# Mutating a nanobody against a DNA binding protein

The target, a DNA binding protein: MTNKKQQNKILLNIYAVLDRPANSFGTPIFLPNEAEAVRTFSRAVNAPNTILGLYPDDFVLCHLGTYDLLLGRFENLSLPKQILAARAVLNSVPVAPAPESEQGGETGEGVESND

The starting nanobody, numbered sequentially along its chain: QVQLVESVGGLVQPGDSLRLSCAASGPTFDNYIMAWFRQVPGKEREFVSHIYSSGSTRYADSVEGRFTISRDSAKRTVYLQMNTLAPEDTAAYYCAALDPNFFPRNIFENVVSWGQGTLVTVSS

Predicted structure:
């Protein structure tokens, strides 16, 4: 009985982008680990005509805390942890340029599920 | 759902100024980043400027120093002051409301609502 709590944690990590000039964060995404967050951020930075790619010195990927999928409970860090700036991933993960917004390529299926 | 209506644009001479406005209706004007985009026929729609509810602003390099974005929460309106207009500024100008999602595949995926657009012509 006492071990159930330890065995039943299923956590996602909470990531958001800091816009330094605006001193504000964008909407968060929920991912299993930092490697996935860096990959998702790199894709957004290197896609054509994104704000992140147009102004790569302005944006920093941050870790905010965790979300427990079983309890529906957030556990924030005392301060956001800065991981890396958009400049650091610009052109480091080359992707074919995506065309216009009508691409229909919402690859954020993994992100949109928020699992 | 927020709805956006731009002011009438115009035909102006090089070096002139023009001010566009965009009135928002619907809920939660202060929750959005307000923005202007423009489109020359045959080209992709491009970013011009945006403004956070905090007043923080950003401009495309091609307009910085000439254009000024502002917003008025009481009137639920965003403005674009365009100074020193040149023929290359000729375009349809669109007001937009953006959510602050920085993980989309492109800038247009942040747009929750577009205005219908207004034509600005700078004679050559």
């Amino acid at each position: 009985m006492t071990n159930k709590k330890q065995q039943n944690k299923i956590l996602l990590n909470i990531y958001a982008v800091l816009d330094r000039p605006a001193n504000s964060f964008g909407t968060p995404i929920f991912l299993p680990n930092e490697a996935e967050a860096v990959r998702t951020f790199s894709r957004a930075v290197n896609a054509p005509n994104t704000i992140l790619g147009l102004y790569p010195d302005d944006f920093v990927l941050c870790h905010l805390g965790t979300y427990d999928l079983l309890l529906g409970r957030f556990e924030n860090l005392s301060l956001p942890k800065q991981i890396l700036a958009a400049r650091a991933v610009l052109n480091s993960v080359p992707v074919a340029p995506a065309p216009e917004s009508e691409q229909g390529g919402e690859t954020g299926e993994g992100v949109e599920s928020n699992d | 759902q927020v709805q956006l209506v731009e002011s009438v644009g115009g035909l102006v001479q090089p070096g002139d100024s023009l001010r566009l406005s965009c009135a928002a209706s619907g809920p939660t004007f202060d929750n959005y980043i307000m923005a202007w985009f423009r489109q020359v026929p045959g080209k992709e729609r491009e970013f011009v400027s945006h403004i956070y509810s905090s007043g923080s602003t950003r401009y495309a390099d091609s307009v910085e120093g000439r254009f000024t974005i502002s917003r008025d929460s009481a009137k639920r309106t965003v403005y674009l002051q365009m100074n020193t207009l040149a023929p290359e500024d000729t375009a349809a100008y669109y007001c937009a409301a953006l959510d602050p999602n920085f993980f989309p595949r492109n800038i247009f995926e942040n747009v929750v609502s577009w205005g219908q657009g207004t034509l600005v012509t700078v004679s050559s």

Nothing here has been assayed: all structures and all effects on binding are a model's predictions.

## Ser56→Met

What does Ser56→Met do in the binder's CDR2? It is expected to enhance affinity. Serine rests against only the target's Ala22, whereas methionine also reaches Pro21. A longer, nonpolar side chain probably covers this small hydrophobic patch on a helix more fully. This becomes the working design.

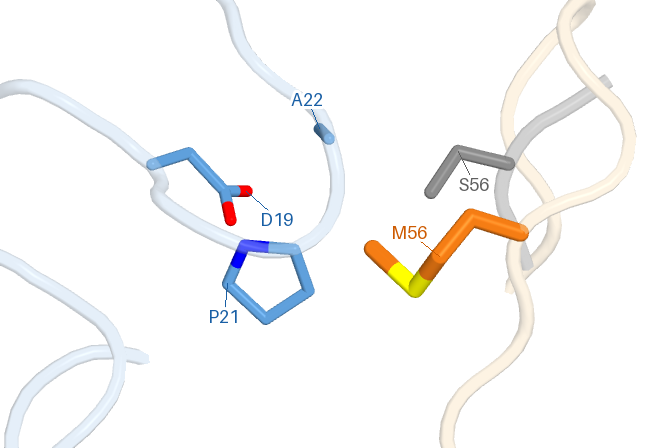
Ser56→Met, with the old side chain in gray, the new one in orange and the target's Asp19, Pro21 and Ala22 in blue. Throughout, dashed lines are the polar contacts of just the one model drawn; some don't hold up in repeat predictions, and the text doesn't count them.

## Phe103→Trp

How does Phe103→Trp fare in CDR3? Predicted affinity is essentially unchanged. Phenylalanine sits in a largely hydrophobic pocket formed by the target's Ala16, Val17, Ile29, Thr40, Phe41 and Leu61. Tryptophan keeps these partners, adds Tyr15 and hydrogen-bonds to the backbone of Thr27. The pocket evidently accepts either ring, but the extra contacts bring no clear gain, and Phe103 stays.

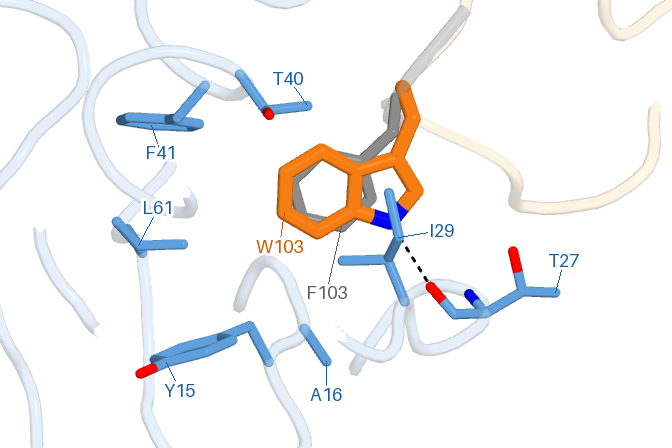
Phe103→Trp among target residues including Tyr15, Thr27, Ile29 and Phe41.

## Pro100→Gln

What follows from Pro100→Gln in CDR3? The design is predicted to bind more tightly. Proline makes a backbone-to-backbone hydrogen bond with the target's Thr27. Glutamine preserves it, bonds to Thr27 again through its own backbone, and reaches the backbone of Phe25 with its side chain. The binder's Phe102 also gains contact with the target's Asp19. Unlike proline, glutamine has hydrogen bond donors in both backbone and side chain, which plausibly suits this polar edge. Gln100 joins the working design.

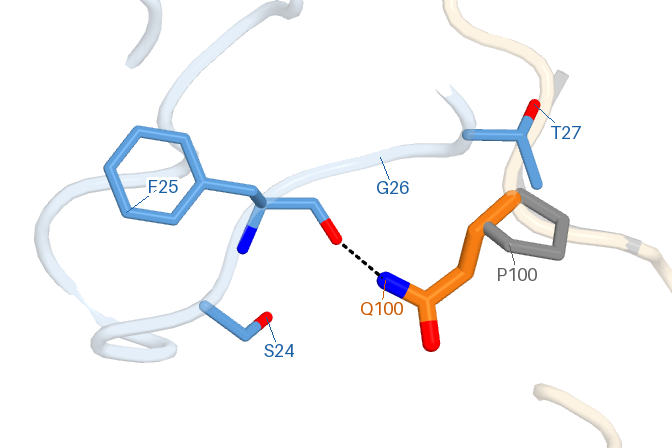
Pro100→Gln beside the target's Ser24, Phe25, Gly26 and Thr27, with the old binder laid onto the new pose.

## Tyr59→Leu

Does Tyr59→Leu in CDR2 make a difference? The predicted effect is neutral. Both residues hydrogen-bond to the target's Tyr55 through their backbone, which may be why the side chain matters little. Elsewhere, the binder's Phe103 gains a backbone hydrogen bond to the target's Arg43, while Phe102 loses touch with Asp19. The working design keeps Tyr59.

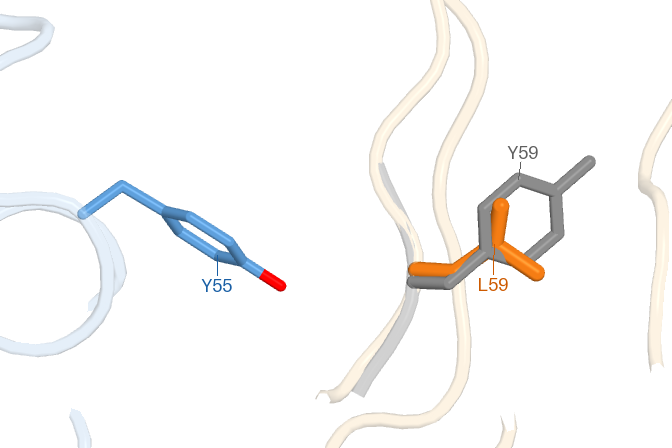
Tyr59→Leu next to the target's Tyr55.

## Phe103→Glu

What happens with Phe103→Glu in CDR3? This design is expected to be a much weaker binder. Phenylalanine fills the pocket around the target's Val17, Ile29 and Phe41, but with glutamate the model cannot place the binder reliably. Burying a carboxylate among nonpolar groups means stripping away its water with little in return, a likely reason for the result. The mutation is dropped.

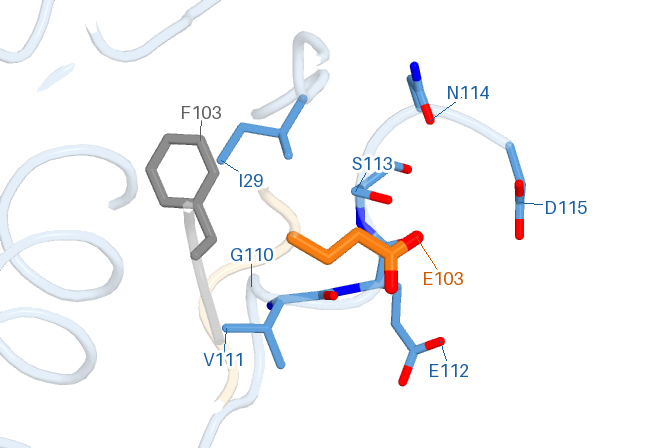
Phe103→Glu with the target's Ile29 and Gly110 through Asp115, the variant laid onto the earlier design's pose.

## Tyr52→Ile

How does the interface respond to Tyr52→Ile in CDR2? The modelled interface deteriorates sharply. Tyrosine hydrogen-bonds to the target's Asp19 and lies against Ala22, while isoleucine, shorter and without a hydroxyl, only grazes Ala22. The binder also loses the contacts of Met56 with Ala22, Gln100 with the Phe25 backbone and Phe102 with Asp19. Tyr52 seems to help hold its neighbours in place, and it stays.

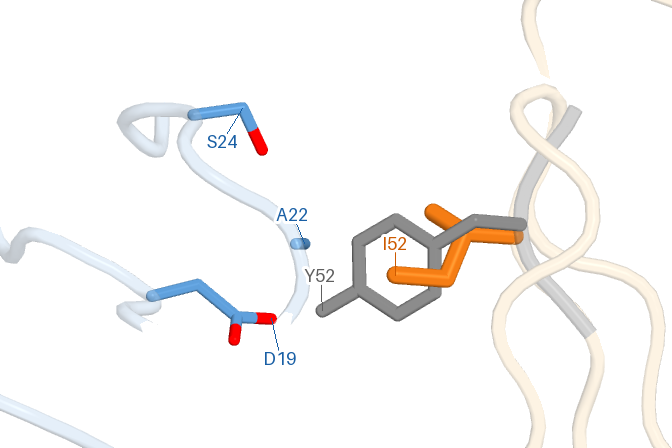
Tyr52→Ile near the target's Asp19, Ala22 and Ser24.

## Asn101→Ile

What is the effect of Asn101→Ile in CDR3? It is expected to reduce affinity greatly. Either residue only brushes the target's Thr27. The binder's Phe102 loses contact with Asp19, but that also happens harmlessly with Tyr59→Leu, so the contacts do not explain the result. A β-branched side chain may disturb the shape of the loop. Asn101 is retained.

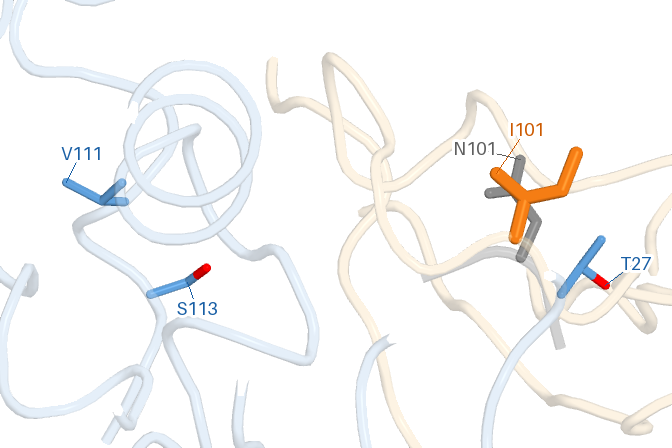
Asn101→Ile with the target's Thr27, Val111 and Ser113.

## Arg58→Ile

Where does Arg58→Ile in CDR2 leave the design? It is predicted to bind far more weakly. Arginine forms salt bridges with the target's Asp19 and Asp58 and lies against Tyr55 and Phe59. With isoleucine, no dependable binding arrangement emerges. A short, uncharged side chain presumably leaves the acidic groups without their partner. The working design keeps Arg58.

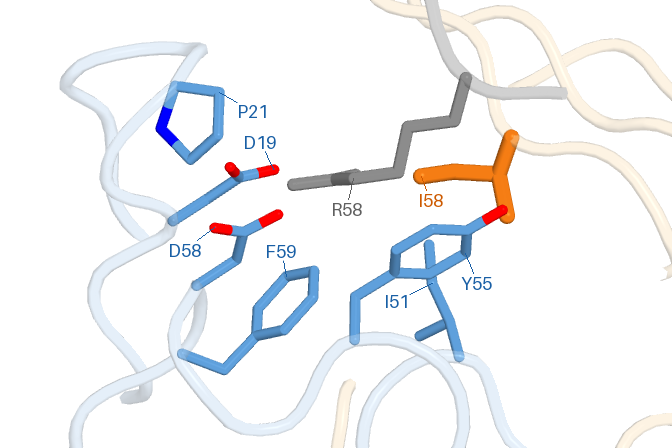
Arg58→Ile near target residues including Asp19, Tyr55, Asp58 and Phe59.

## Phe103→Trp and Arg105→Leu

What do Phe103→Trp and Arg105→Leu do together in CDR3? The predicted effect is strongly positive. Tryptophan again adds the target's Tyr15 and a hydrogen bond to the Thr27 backbone, though it loses Leu61. Arg105 touches Val111 near the target's C-terminus, whereas leucine settles against Arg43, Ala44 and Ala47, at the end of a helix. The binder's Tyr52 also gains packing against Asp19, and Asn101 a hydrogen bond to Thr27.

In the starting design, Arg105 lies close to the target's Arg43, so leucine may both remove a charge repulsion and supply a nonpolar surface. Tryptophan alone was neutral in an earlier background, but leucine is never tried alone, so the gain belongs to the pair. Both mutations enter the working design.

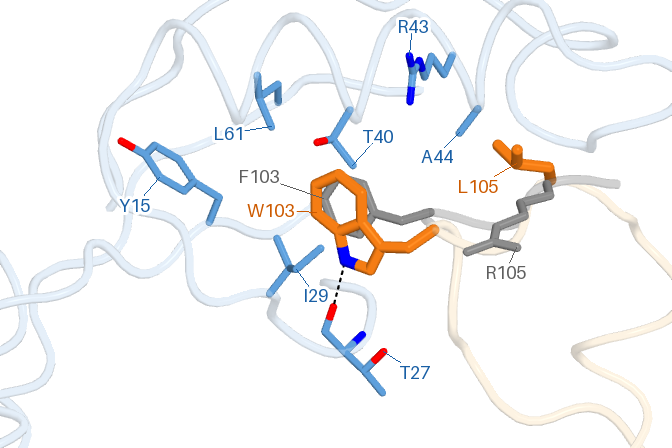
Phe103→Trp and Arg105→Leu with target residues including Tyr15, Thr27, Arg43 and Ala44.

## Trp103→Leu

How does Trp103→Leu in CDR3 compare? A large loss of affinity is predicted. Leucine still touches the target's Val17, Ile29 and Phe41, but gives up Tyr15, Ala16, Thr40 and the hydrogen bond to the Thr27 backbone. The binder's Tyr52 and Asn101 lose their newly gained contacts too. Hydrophobicity alone appears insufficient in a pocket that accommodates the broad rings of phenylalanine and tryptophan. Trp103 stays.

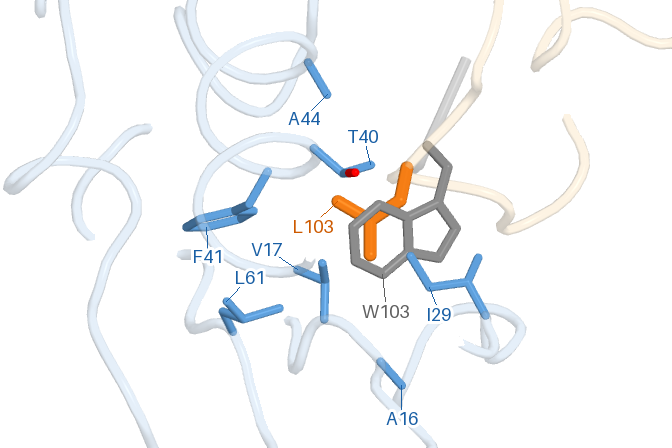
Trp103→Leu among target residues including Val17, Ile29, Thr40 and Phe41.

## Tyr52→Asn

What comes of Tyr52→Asn in CDR2? The design is expected to be a far weaker binder. Tyrosine hydrogen-bonds to the target's Asp19 and presses against it and Ala22, while asparagine scarcely reaches Asp19. The binder's Met56 loses Ala22, and its framework residue Phe47 loses Ile51 and Tyr55, although Asn101 gains packing against Thr27. Together with the isoleucine result, this suggests that the site needs tyrosine's combination of reach, ring and hydroxyl. The mutation is discarded.

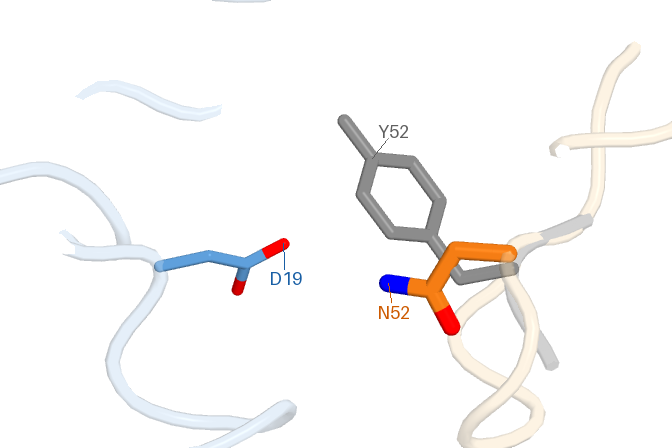
Tyr52→Asn beside the target's Asp19, with the old binder laid onto the new pose.

## Met56→Asn

Does Met56→Asn in CDR2 alter binding? It is expected to reduce affinity. Asparagine keeps contact with the target's Ala22 but trades packing against Pro21 for a hydrogen bond to its backbone. The binder's Tyr52 and Phe102 stop packing against Asp19, while Ile107 gains a backbone hydrogen bond with Asn49. Since methionine outperforms both serine and asparagine, nonpolar coverage seems worth more here than a polar contact. Met56 remains.

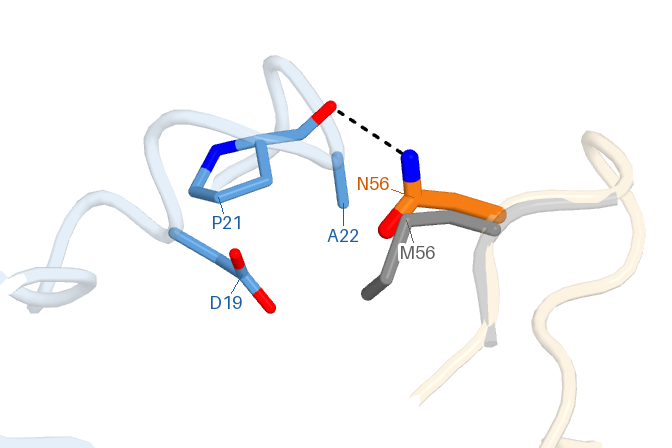
Met56→Asn near the target's Asp19, Pro21 and Ala22.

## Pro104→Ala

What does Pro104→Ala change in CDR3? The modelled interface improves. Both residues make only glancing contact with the target's Ala44 and Thr50, so the benefit is probably indirect. The binder's Trp103 now reaches Leu61, and Ile107 forms a backbone-to-backbone hydrogen bond with Asn49, while Phe47 loses Ile51 and Asn101 loses its bond to Thr27. Removing proline's constraint may let the loop seat itself better. Ala104 is carried into the working design.

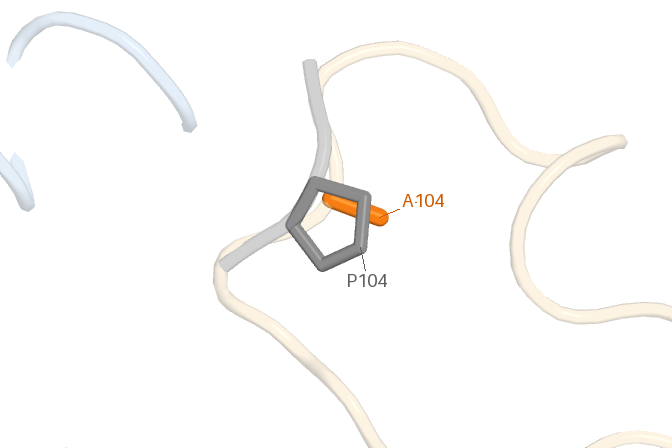
Pro104→Ala, with no target residue close enough to be drawn.

## Ile107→Lys

How does Ile107→Lys in CDR3 turn out? The predicted effect is strongly negative. Isoleucine's backbone hydrogen-bonds with that of the target's Asn49, whereas lysine loses this bond and only skims Pro48 and Asn49. The binder's Leu105 also parts from Ala47. A flexible, charged side chain may hold this stretch of CDR3 in position less well than a branched, nonpolar one. Ile107 is kept.

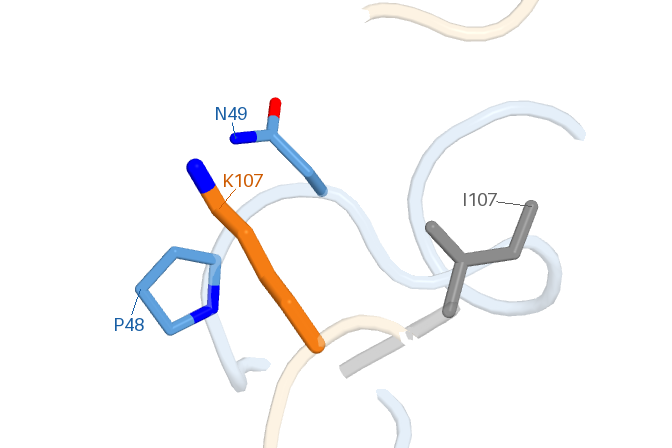
Ile107→Lys beside the target's Pro48 and Asn49, with the old binder laid onto the new pose.

## Arg58→Tyr

What is the result of Arg58→Tyr in CDR2? The design is predicted to bind much more weakly. Tyrosine hydrogen-bonds to the target's Asp19 and Asp58 and still lies against Tyr55, but the salt bridges and the Phe59 contact disappear, and the binder's Phe102 loses Asp19. New contacts of the binder's Phe47 with Leu54, and of its Ile107 and Asn110 with Ile51, do not compensate. As with isoleucine, the missing positive charge is the likely cause. Arg58 stays.

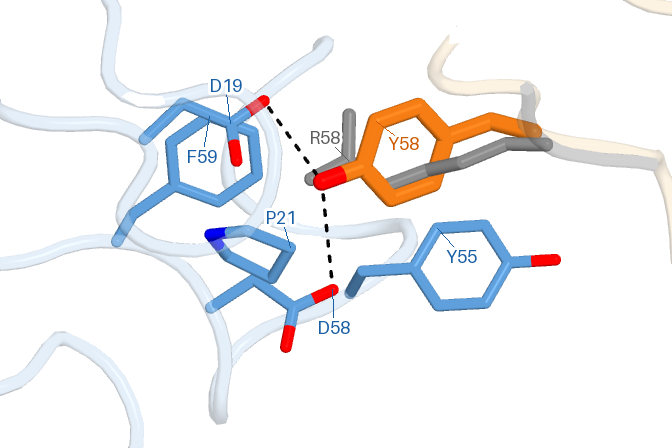
Arg58→Tyr with target residues including Asp19, Tyr55, Asp58 and Phe59.

## Asn106→Gly

Does Asn106→Gly in CDR3 matter? The modelled interface deteriorates. Asparagine lightly touches the target's Asn49 and Thr50, and glycine is just as marginal beside Pro48 and Thr50. These contacts offer no explanation, though glycine may make the loop more flexible and costlier to order. The working design retains Asn106.

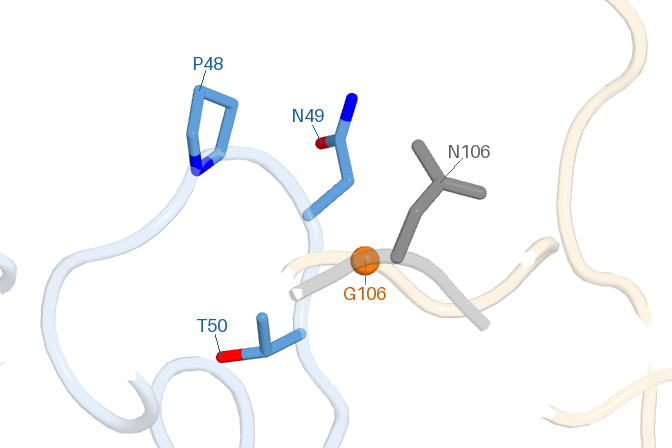
Asn106→Gly near the target's Pro48, Asn49 and Thr50.

## Phe102→Tyr

What does Phe102→Tyr do in CDR3? Expected affinity stays about the same. Phenylalanine nestles among the target's Val17, Asp19, Gly26, Ile51, Leu52 and Phe59. Tyrosine keeps all but Ile51 and adds a hydrogen bond to Asp19. Meanwhile, the binder's Gln100 exchanges its bond to the Phe25 backbone for packing against Gly26. The gains and losses seem to cancel, and Phe102 remains.

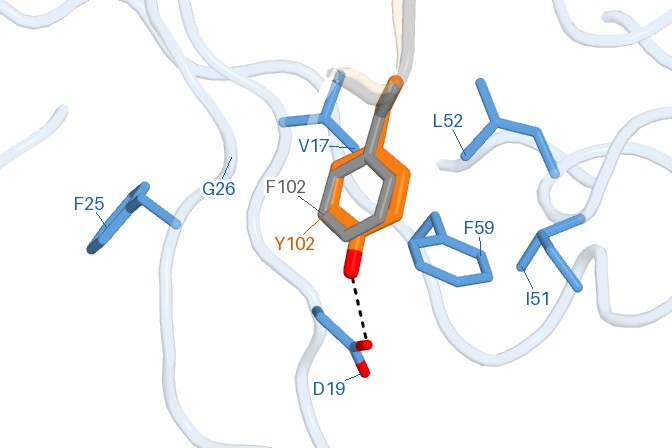
Phe102→Tyr among target residues including Val17, Asp19, Leu52 and Phe59.

## Ile107→Arg

How does the design fare with Ile107→Arg in CDR3? It is expected to be a much weaker binder. Arginine leans against the target's Asn49, but the backbone hydrogen bond to that residue is gone, as is the contact of the binder's Leu105 with Ala47. Lysine causes the same losses, which suggests that long, positive side chains unsettle this part of the loop. The mutation is set aside.

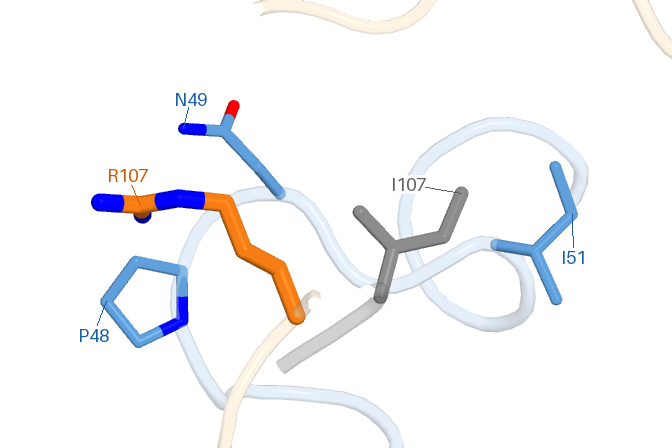
Ile107→Arg with the target's Pro48, Asn49 and Ile51.

## The resulting design

The best design overall carries Ser56→Met, Pro100→Gln, Phe103→Trp, Pro104→Ala and Arg105→Leu. It is predicted to bind far more tightly than the starting nanobody, and its interface is modelled with confidence.

Its sequence is: QVQLVESVGGLVQPGDSLRLSCAASGPTFDNYIMAWFRQVPGKEREFVSHIYSSGMTRYADSVEGRFTISRDSAKRTVYLQMNTLAPEDTAAYYCAALDQNFWALNIFENVVSWGQGTLVTVSS

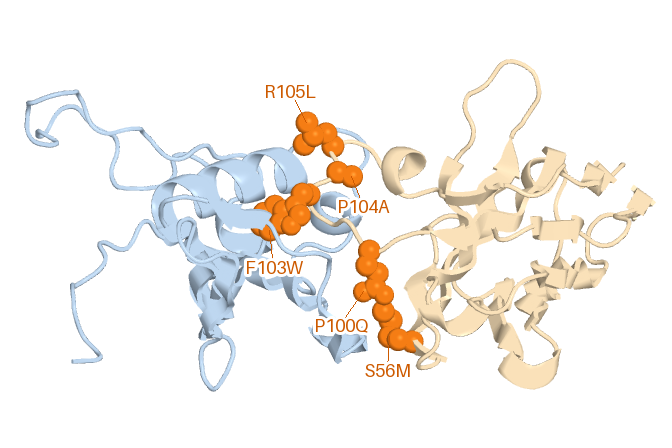
The whole final complex, with the target in pale blue, the binder in pale orange and the side chains that differ from the start as orange spheres.

## What this target wants from a binder

In CDR3, the predictions favor aromatic rings at positions 102 and 103. Phenylalanine or tyrosine at 102 suits the surface around the target's Val17, Leu52 and Phe59, while phenylalanine or tryptophan at 103 fills the pocket at Ile29 and Phe41. Tryptophan does best when paired with leucine at 105, beside the target's Arg43 and Ala44. Glutamine at 100 supplies hydrogen bonds along the target's Ser24 to Thr27. Asn101, Ala104, Asn106 and Ile107 are also preferred, perhaps because they shape the loop.

In CDR2, the predictions favor a positive Arg58 between the target's Asp19 and Asp58, Tyr52 reaching Asp19, and a nonpolar Met56 over Pro21 and Ala22. Position 59 binds through its backbone and tolerates leucine.

The modelled results argue against removing the charge at binder position 58, shortening the side chain at 52, or putting a small polar residue at 56. They also disfavor glutamate or leucine at 103, isoleucine at 101, glycine at 106, and lysine or arginine at 107.